Designing a nanobody against bacterial ribosomal protein bL25

Our target is the bacterial large ribosomal subunit protein bL25: MAAKEKLTLEVSERVLRKKKVGKLRREGIIPGIVHGKDFEPIHVQVDERTFELLYRKAHGTSLVNLNIGGKDTQVLIHSVFRDKLKGTPVHIEFLKVDPKRQVTVDVPLVFVGVSPGEKEGKGQVTHEETSIHVKCSPADIPSAIEVDVSAIYDKHDVIHASDLKLPEGVHLAHGVSEKKVIASLATARMAEAAPEAEEEAAAAAAAAEEAPAAEG

Our starting nanobody, numbered sequentially along its chain, is: QVQLVETGGGLVQPGGSLRLSCTASGFTFKNYDMHWVRQAPGKGLEWLSGISAENGTPFYADSVKGRFTISRDNAKNTLYLQMNSLQPDDTAVYFCAKHGGGDGGDGDAYWGQGTQVTVSS

Backbone model:
Amino acid sequence: MAAKEKLTLEVSERVLRKKKVGKLRREGIIPGIVHGKDFEPIHVQVDERTFELLYRKAHGTSLVNLNIGGKDTQVLIHSVFRDKLKGTPVHIEFLKVDPKRQVTVDVPLVFVGVSPGEKEGKGQVTHEETSIHVKCSPADIPSAIEVDVSAIYDKHDVIHASDLKLPEGVHLAHGVSEKKVIASLATARMAEAAPEAEEEAAAAAAAAEEAPAAEG
Amino acid sequence: QVQLVETGGGLVQPGGSLRLSCTASGFTFKNYDMHWVRQAPGKGLEWLSGISAENGTPFYADSVKGRFTISRDNAKNTLYLQMNSLQPDDTAVYFCAKHGGGDGGDGDAYWGQGTQVTVSS
């Protein structure tokens, strides 16, 4: 039985819903809302420092147990609205989850393995997507989906969304193209075997500053 | 390059109505939950409404339930907010917001520059 770490966040219900949010923010308190299907929205507030520490662990993919005045509610951190200049949170939206209902989430992609094409100098693996939109039960939400680039031998080898090894119970979300490109091999290198053609042109653009290396 | 452009604000008398529009580009609009939020000068952000990408289900804050109606037109990449029975305390800049950041996964929302709604007699 794979028990995920249970993350808990203490929040307070906002009793004065017309209180200025700017004042709360200067006190290190971030307003938020808890909402969901068949759930009457609850306005809440939470300590900024406590939220940021939790968010580093939970992101948008880990279930969080909100304690609202002693009552526990299971949620996902659905949206974080941030000040465009300072980057600090100004409002948090929590999505109440129902264990019986599937949810749609963006799950980070983690690229693993070694591409033979990249190792052999045929190009560099390009991560065309950093996350993927999936549908699953709240208990099945993965923290990340691993993408093994070892299948990429040349620029004709492309990893598509349909090639992802999704955990049990996890499916591509509605509207995600199975042919969506996840990773590919991009080339912009002068071939090591064709040294004479482009030295003058390359010198103009980018002085690729590789130190001469002894060949053995 | 995600862009959200709100329009439709203006001056209206108490009891009046306005319809806001938010035109989206730079992402597959139909795949994302969309939201409306508002902020009066010097006041905090207030979340108003959201609409699910999956089935179009709307949800509302208590302060606007029954008066405001969120909707979307995926063919036009446009989010709407129909605001009825407007009162002076609805005066604010209204922003549309996209669920999730440009890099996905982290839950950060994007929002536009907003449109001003002023309700005064």

Every structure and outcome here is a computed prediction, and none has been tested by experiment.

Round 1. We begin with Ala97Leu+Gly107Phe in the nanobody's CDR3, and the variant ranks far worse than the starting design, our template. In the template, Ala97 only brushes the target's Phe81, while Gly107 makes a backbone-to-backbone hydrogen bond with the target's Val80. With two bulky hydrophobic side chains added, the nanobody can no longer be placed reliably. Crowding is a plausible cause, though either substitution could be responsible.

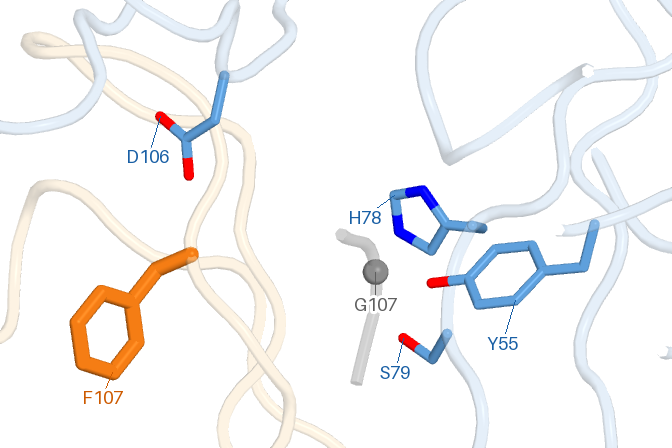
Gly107Phe is overlaid on the template's pose near target Tyr55, His78 and Ser79, with the old residue gray, the new one orange and the target's residues blue. The close-ups each come from a single predicted structure, whose polar contacts are dashed; the text counts only contacts that most of the models share.

Round 2. His99Tyr+Asp103Lys+Ala109Leu, all in CDR3, gives a poorer predicted binder. The template's His99 lies against target His78 and hydrogen bonds to both its side chain and its backbone. Asp103 grazes target Ser131, and Ala109 rests on target Phe81. The variant has no dependable pose, so we can only suspect that larger side chains fit badly at 99 or 109, or that the charge reversal is unwelcome.

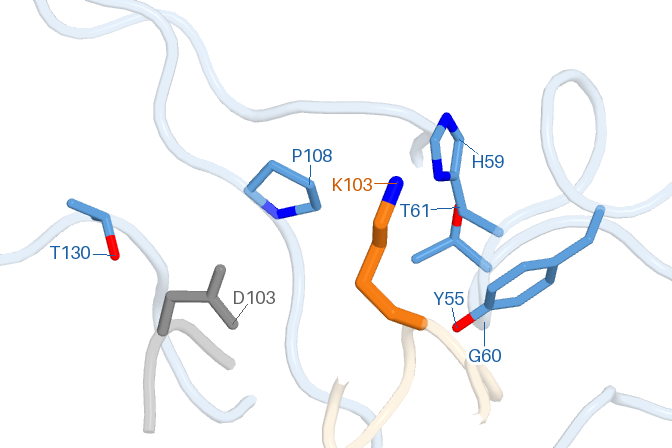
Asp103Lys is overlaid on the template's pose, with target Tyr55, His59, Pro108 and Thr130.

Round 3. With Gly100Arg+Asp106Glu+Gly107Asp, again in CDR3, predicted affinity decreases. Beforehand, Gly100 sits at the edge of target Ser79, and the backbones of the nanobody's Asp106 and Gly107 bond to target Tyr55 and Val80, respectively. Afterwards, the binding geometry is uncertain. This loop binds largely through its main chain, and trading flexible glycines for charged residues may disturb its shape.

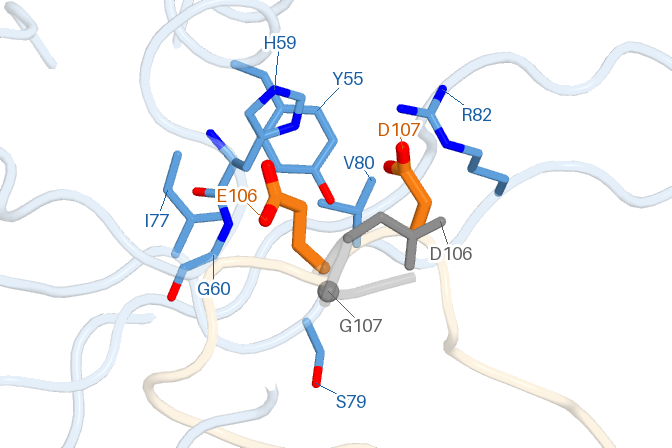
Gly107Asp+Asp106Glu is overlaid on the template's pose, among target Tyr55, Ile77, Val80 and Arg82.

Round 4. Tyr32Asp+Ala97Thr pairs a CDR1 substitution with one in CDR3, and it underperforms in silico. Tyr32 has no stable target contact in the template, and Ala97 hardly reaches target Phe81. The variant gives no trustworthy complex, and the contacts do not explain why.

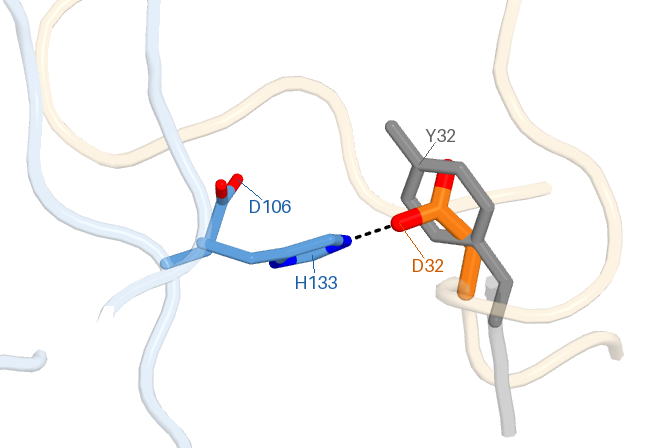
Tyr32Asp is shown with the target's Asp106 and His133.

Round 5. Next comes Phe59Thr+Ala109Val, which ranks much lower than the template. Phe59 in CDR2 normally leans on the target's His35, and Ala109 on the target's Phe81. Threonine removes an aromatic surface at the first site, while valine adds a branched side chain at the second. Either could spoil the fit, but the variant's position is too uncertain to tell.

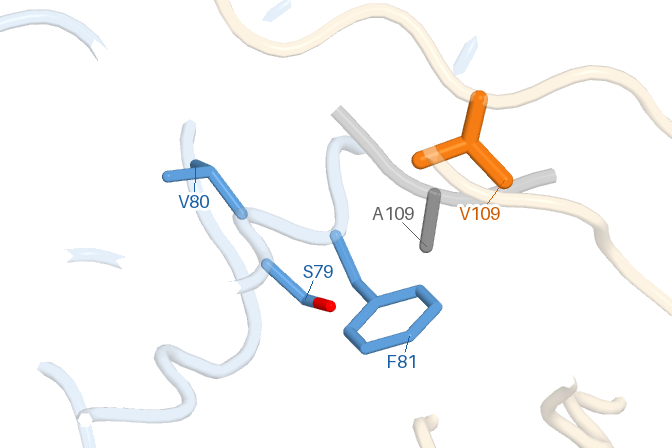
Ala109Val appears beside target Ser79, Val80 and Phe81.

Round 6. Asn31His+His35Tyr+Glu54Ile, spanning CDR1 and CDR2, ranks worse. Two of the original residues are peripheral, with Asn31 skimming target His174 and Gly175, and Glu54 skimming target Lys135. The nanobody's His35, however, hydrogen bonds to target Glu93. A longer tyrosine may be unable to keep that bond, although with three substitutions and no reliable pose this remains a guess.

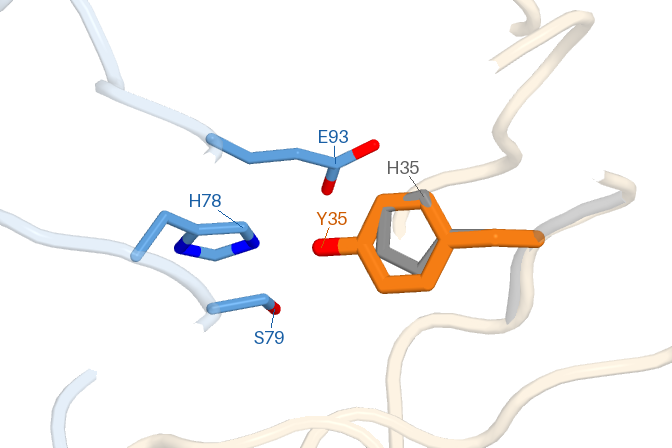
The nanobody's His35Tyr is overlaid on the template's pose, near target His78, Ser79 and Glu93.

Round 7. Phe59Val+Gly104Gln+Gly105Thr is a poorer predicted binder. The two CDR3 glycines make only glancing contact with the target's Asp106 and Ser131, whereas Phe59 lies against the target's His35. No convincing arrangement emerges for the variant. Both designs lacking the ring at 59 have lost ground, which suggests it is useful, though the glycines' flexibility may matter too.

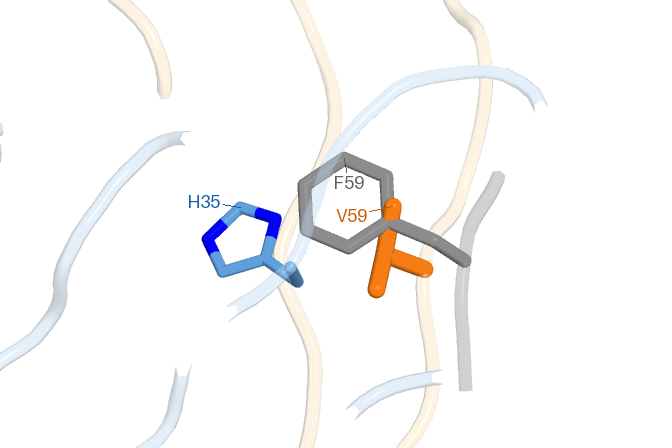
Phe59Val is shown with the target's His35.

Round 8. We try Ala97Phe+Gly107Leu, and predicted affinity decreases sharply. As in round 1, large hydrophobic residues replace the alanine near target Phe81 and the glycine bonded to target Val80, and the docking becomes unreliable. Such bulk seems poorly tolerated in at least one of these places, but we cannot say which.

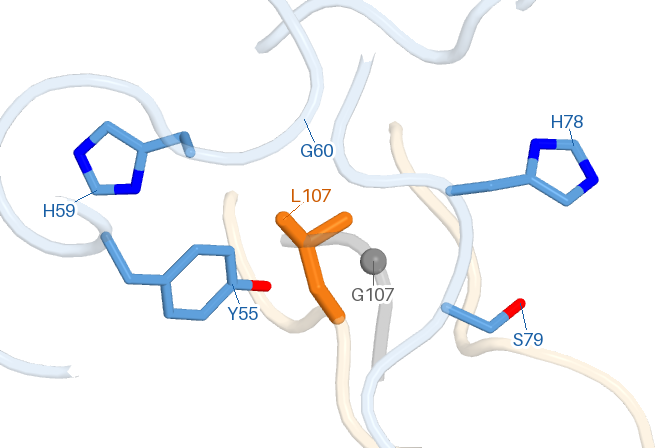
Gly107Leu is overlaid on the template's pose, with target Tyr55, His59, His78 and Ser79.

Round 9. Gly104Asn+Asp108Met, in CDR3, underperforms badly in silico. Gly104 scarcely meets the target, but Asp108 forms a salt bridge with target Arg82. Methionine has no charge to offer that arginine. Losing the ion pair is therefore a likely explanation, although the variant's own contacts cannot be read with confidence.

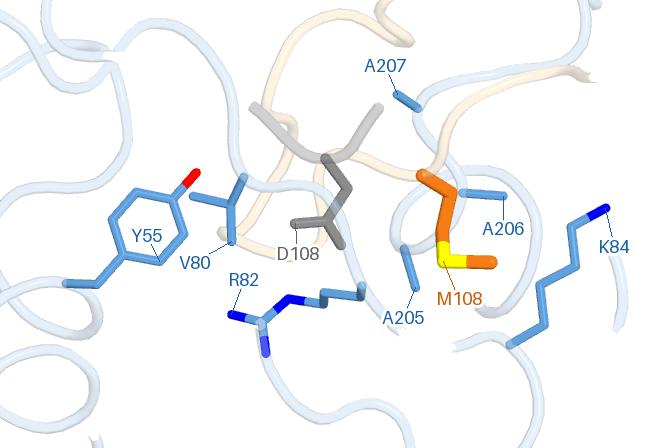
Asp108Met appears with target Tyr55, Val80, Arg82 and Lys84.

Round 10. Asp33Leu+Asp108Tyr ranks far lower, so the starting design remains our template. Two carboxylates disappear together: Asp33 in CDR1, which hydrogen bonds to target His78, and Asp108, the partner of target Arg82. Leucine's side chain cannot hydrogen bond, and tyrosine supplies no negative charge. These losses may be why the nanobody finds no well-defined position.

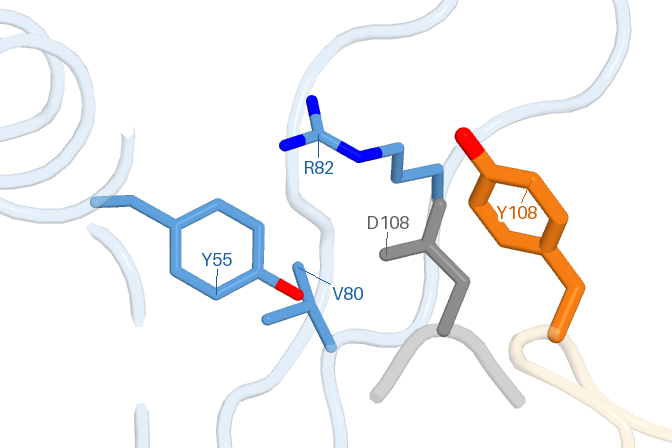
Asp108Tyr is drawn beside target Tyr55, Val80 and Arg82.

Round 11. Asp33Asn+His99Ser+Gly107Asn ranks better and becomes the template. Asn107 keeps the backbone bond to target Val80 and adds hydrogen bonds to the main chain of target Ile77 and His78. It also nestles against target Tyr55 and His78, and its backbone bonds to that tyrosine. Asn33 now rests on target His78 and directs its hydrogen bonds to the target's His35 and Glu93. Ser99 gives up the histidine's bonds to target His78 and retains only faint contacts. Elsewhere, Asn31 settles against target His133, and the backbone of Gly100 bonds to target Ser79. Why might asparagine suit 107, when designs with phenylalanine, leucine or aspartate fall back? Its small, neutral amide both donates and accepts hydrogen bonds, a plausible match for exposed target backbone. Still, the gain belongs to the three substitutions together.

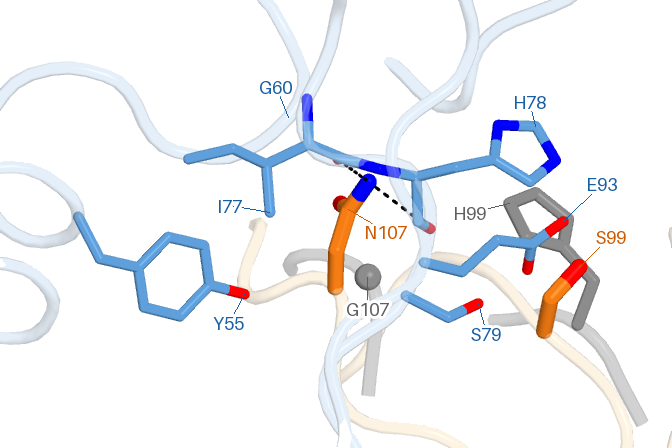
Gly107Asn+His99Ser is shown among target Tyr55, Ile77, His78, Ser79 and Glu93.

Round 12. On this template, His35Trp+Ala109Met is a much poorer predicted binder. Before the change, the nanobody's His35 touches target Phe81 and Glu93 and hydrogen bonds to the glutamate. Ala109 meets the same phenylalanine while pairing its backbone with that of target Val80. The variant cannot be positioned with any certainty. Every design that enlarges either residue has ranked lower, hinting that space around target Phe81 is tight.

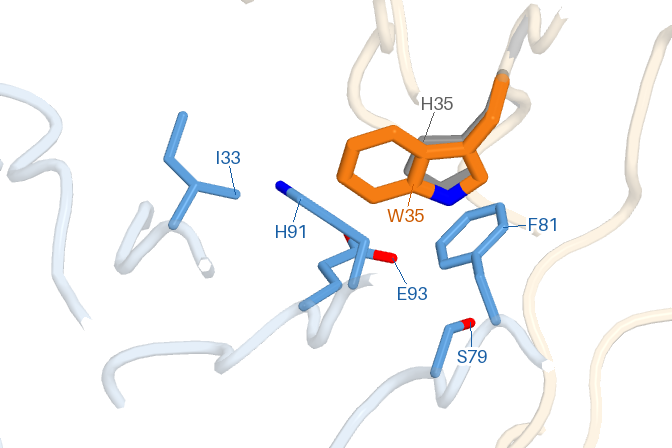
The nanobody's His35Trp is overlaid on the template's pose, with target Ile33, Phe81, His91 and Glu93.

Round 13. For Tyr32Lys+Gly100Tyr, predicted affinity decreases steeply. In the current template, Tyr32 hydrogen bonds to the target's Asp106 and lies against both that residue and target His133, while Gly100 bonds through its backbone to target Ser79. Lysine could in principle pair with the aspartate, but no credible pose results. Perhaps the aromatic ring is needed at 32, or position 100 has no room for a large side chain.

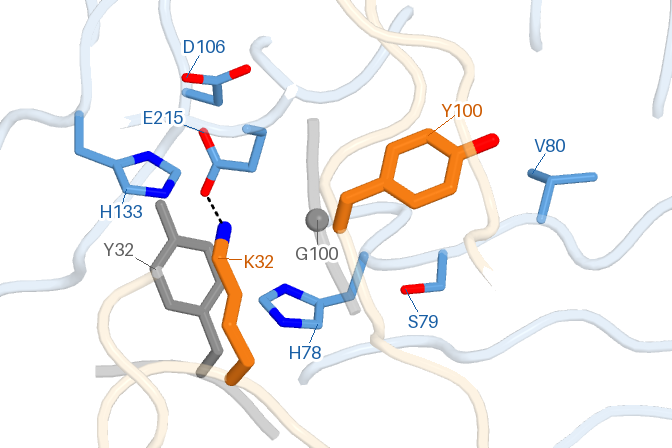
Tyr32Lys+Gly100Tyr appears with the target's His78, Ser79, Asp106 and His133.

Round 14. Gly101Glu+Asp108Trp, in CDR3, ranks far worse. Trp108 still lies against target Arg82, but the salt bridge is gone. Glu101, like the glycine before it, makes only marginal contacts, and it brings a negative charge near the target's Asp106. Ala97 gains contact with target Phe81, yet Asp62 loses its salt bridge to target Arg17, and Asn107 loses its bond to the backbone of target His78. All three designs without Asp108 have fallen heavily, which points to its charge, although each carries a second substitution.

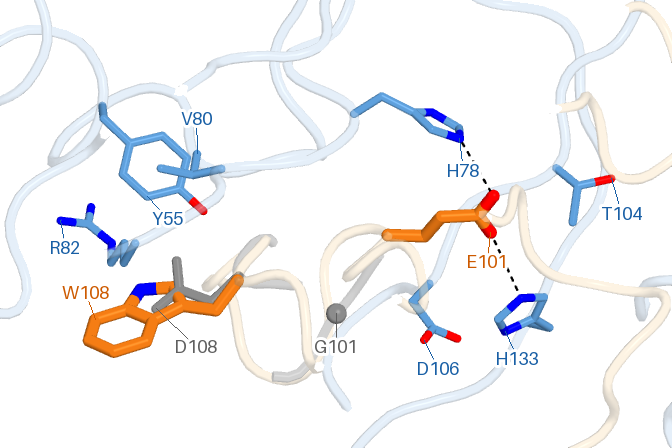
Asp108Trp+Gly101Glu is drawn with the target's His78, Arg82, Asp106 and His133.

Round 15. Asn31Tyr+Thr57Ser outperforms the template in silico, and we carry both substitutions forward. Asn31 already touches target His133 and bonds to the backbone of target His174. Tyrosine keeps those interactions, spreads across target Ala173, His174 and Gly175, and adds a hydrogen bond to that glycine's backbone. Meanwhile, Asn107 loses its packing against target Tyr55. Position 57 in CDR2 has no lasting target contact before or after, so the tyrosine's longer reach is the likelier source of the gain.

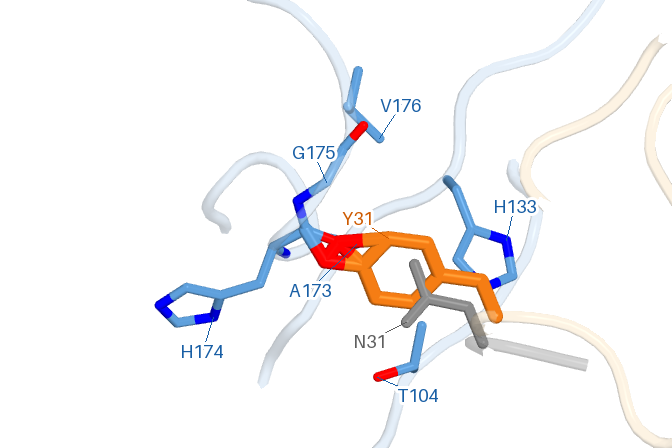
Asn31Tyr is shown with target His133, Ala173, His174, Gly175 and Val176.

Round 16. With Lys30Ser+Asn55Asp, predicted affinity increases, and this variant becomes the template. In CDR1, serine drops the lysine's light touch on target His174. In CDR2, residue 55 only just reaches target Lys37, before and after. Tyr32 also stops packing against target His133. An aspartate near a lysine could be electrostatically helpful, but no salt bridge appears, and the contacts do not account for the improvement.

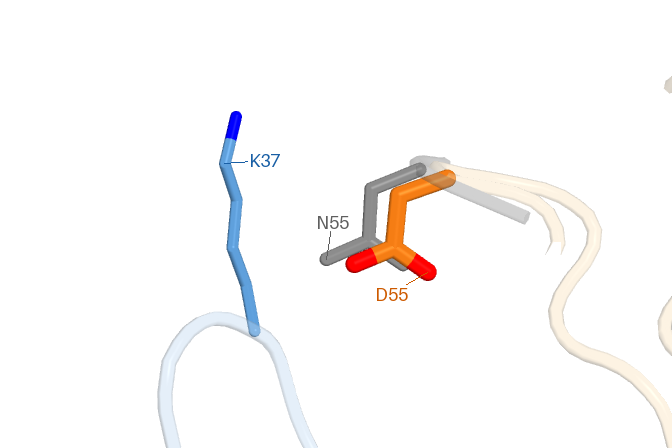
Asn55Asp appears beside target Lys37.

The best design overall comes from round 16 and ranks far better than the start. It carries Lys30Ser+Asn31Tyr+Asp33Asn+Asn55Asp+Thr57Ser+His99Ser+Gly107Asn, and its sequence is: QVQLVETGGGLVQPGGSLRLSCTASGFTFSYYNMHWVRQAPGKGLEWLSGISAEDGSPFYADSVKGRFTISRDNAKNTLYLQMNSLQPDDTAVYFCAKSGGGDGGDNDAYWGQGTQVTVSS

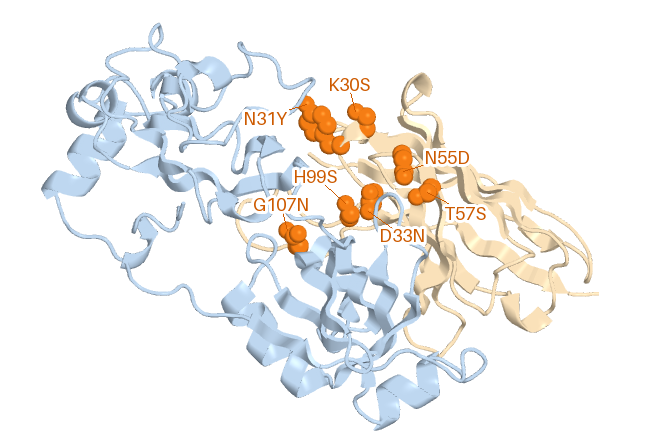
The whole final complex shows the target in pale blue and the nanobody in pale orange, with side chains that differ from the start as orange spheres.

So what does bL25 want from a binder? The predictions favor a CDR3 that hydrogen bonds along the target strand from Ile77 to Arg82. That means a small neutral amide at nanobody position 107, glycine at 100, alanine at 109, and a carboxylate at 108 for target Arg82. Histidine at 99 is dispensable, at least alongside Asn33 and Asn107.

In CDR1, they favor side chains that combine packing with hydrogen bonding. In the final complex, Tyr31 lies on target His133 and Val176 and bonds to the backbone of target Gly175 and Val176. Tyr32 bonds to the target's Asp106, while the nanobody's Asn33 and His35 both engage target Glu93.

Hydrophobic residues complete the interface. The framework's Val37, Trp47 and Trp111 surround target Phe81, and its Leu45 meets target Val90, though none of these is varied here. An aromatic ring appears preferable at nanobody position 59, against the target's Ile33, His35 and Pro41.

The predictions disfavor designs that remove the charge at 108, replace the rings at 32 or 59, enlarge residues 35, 97, 100 or 109, or put hydrophobic bulk at 107. Since every round changes several residues at once, each of these preferences is an inference from combinations.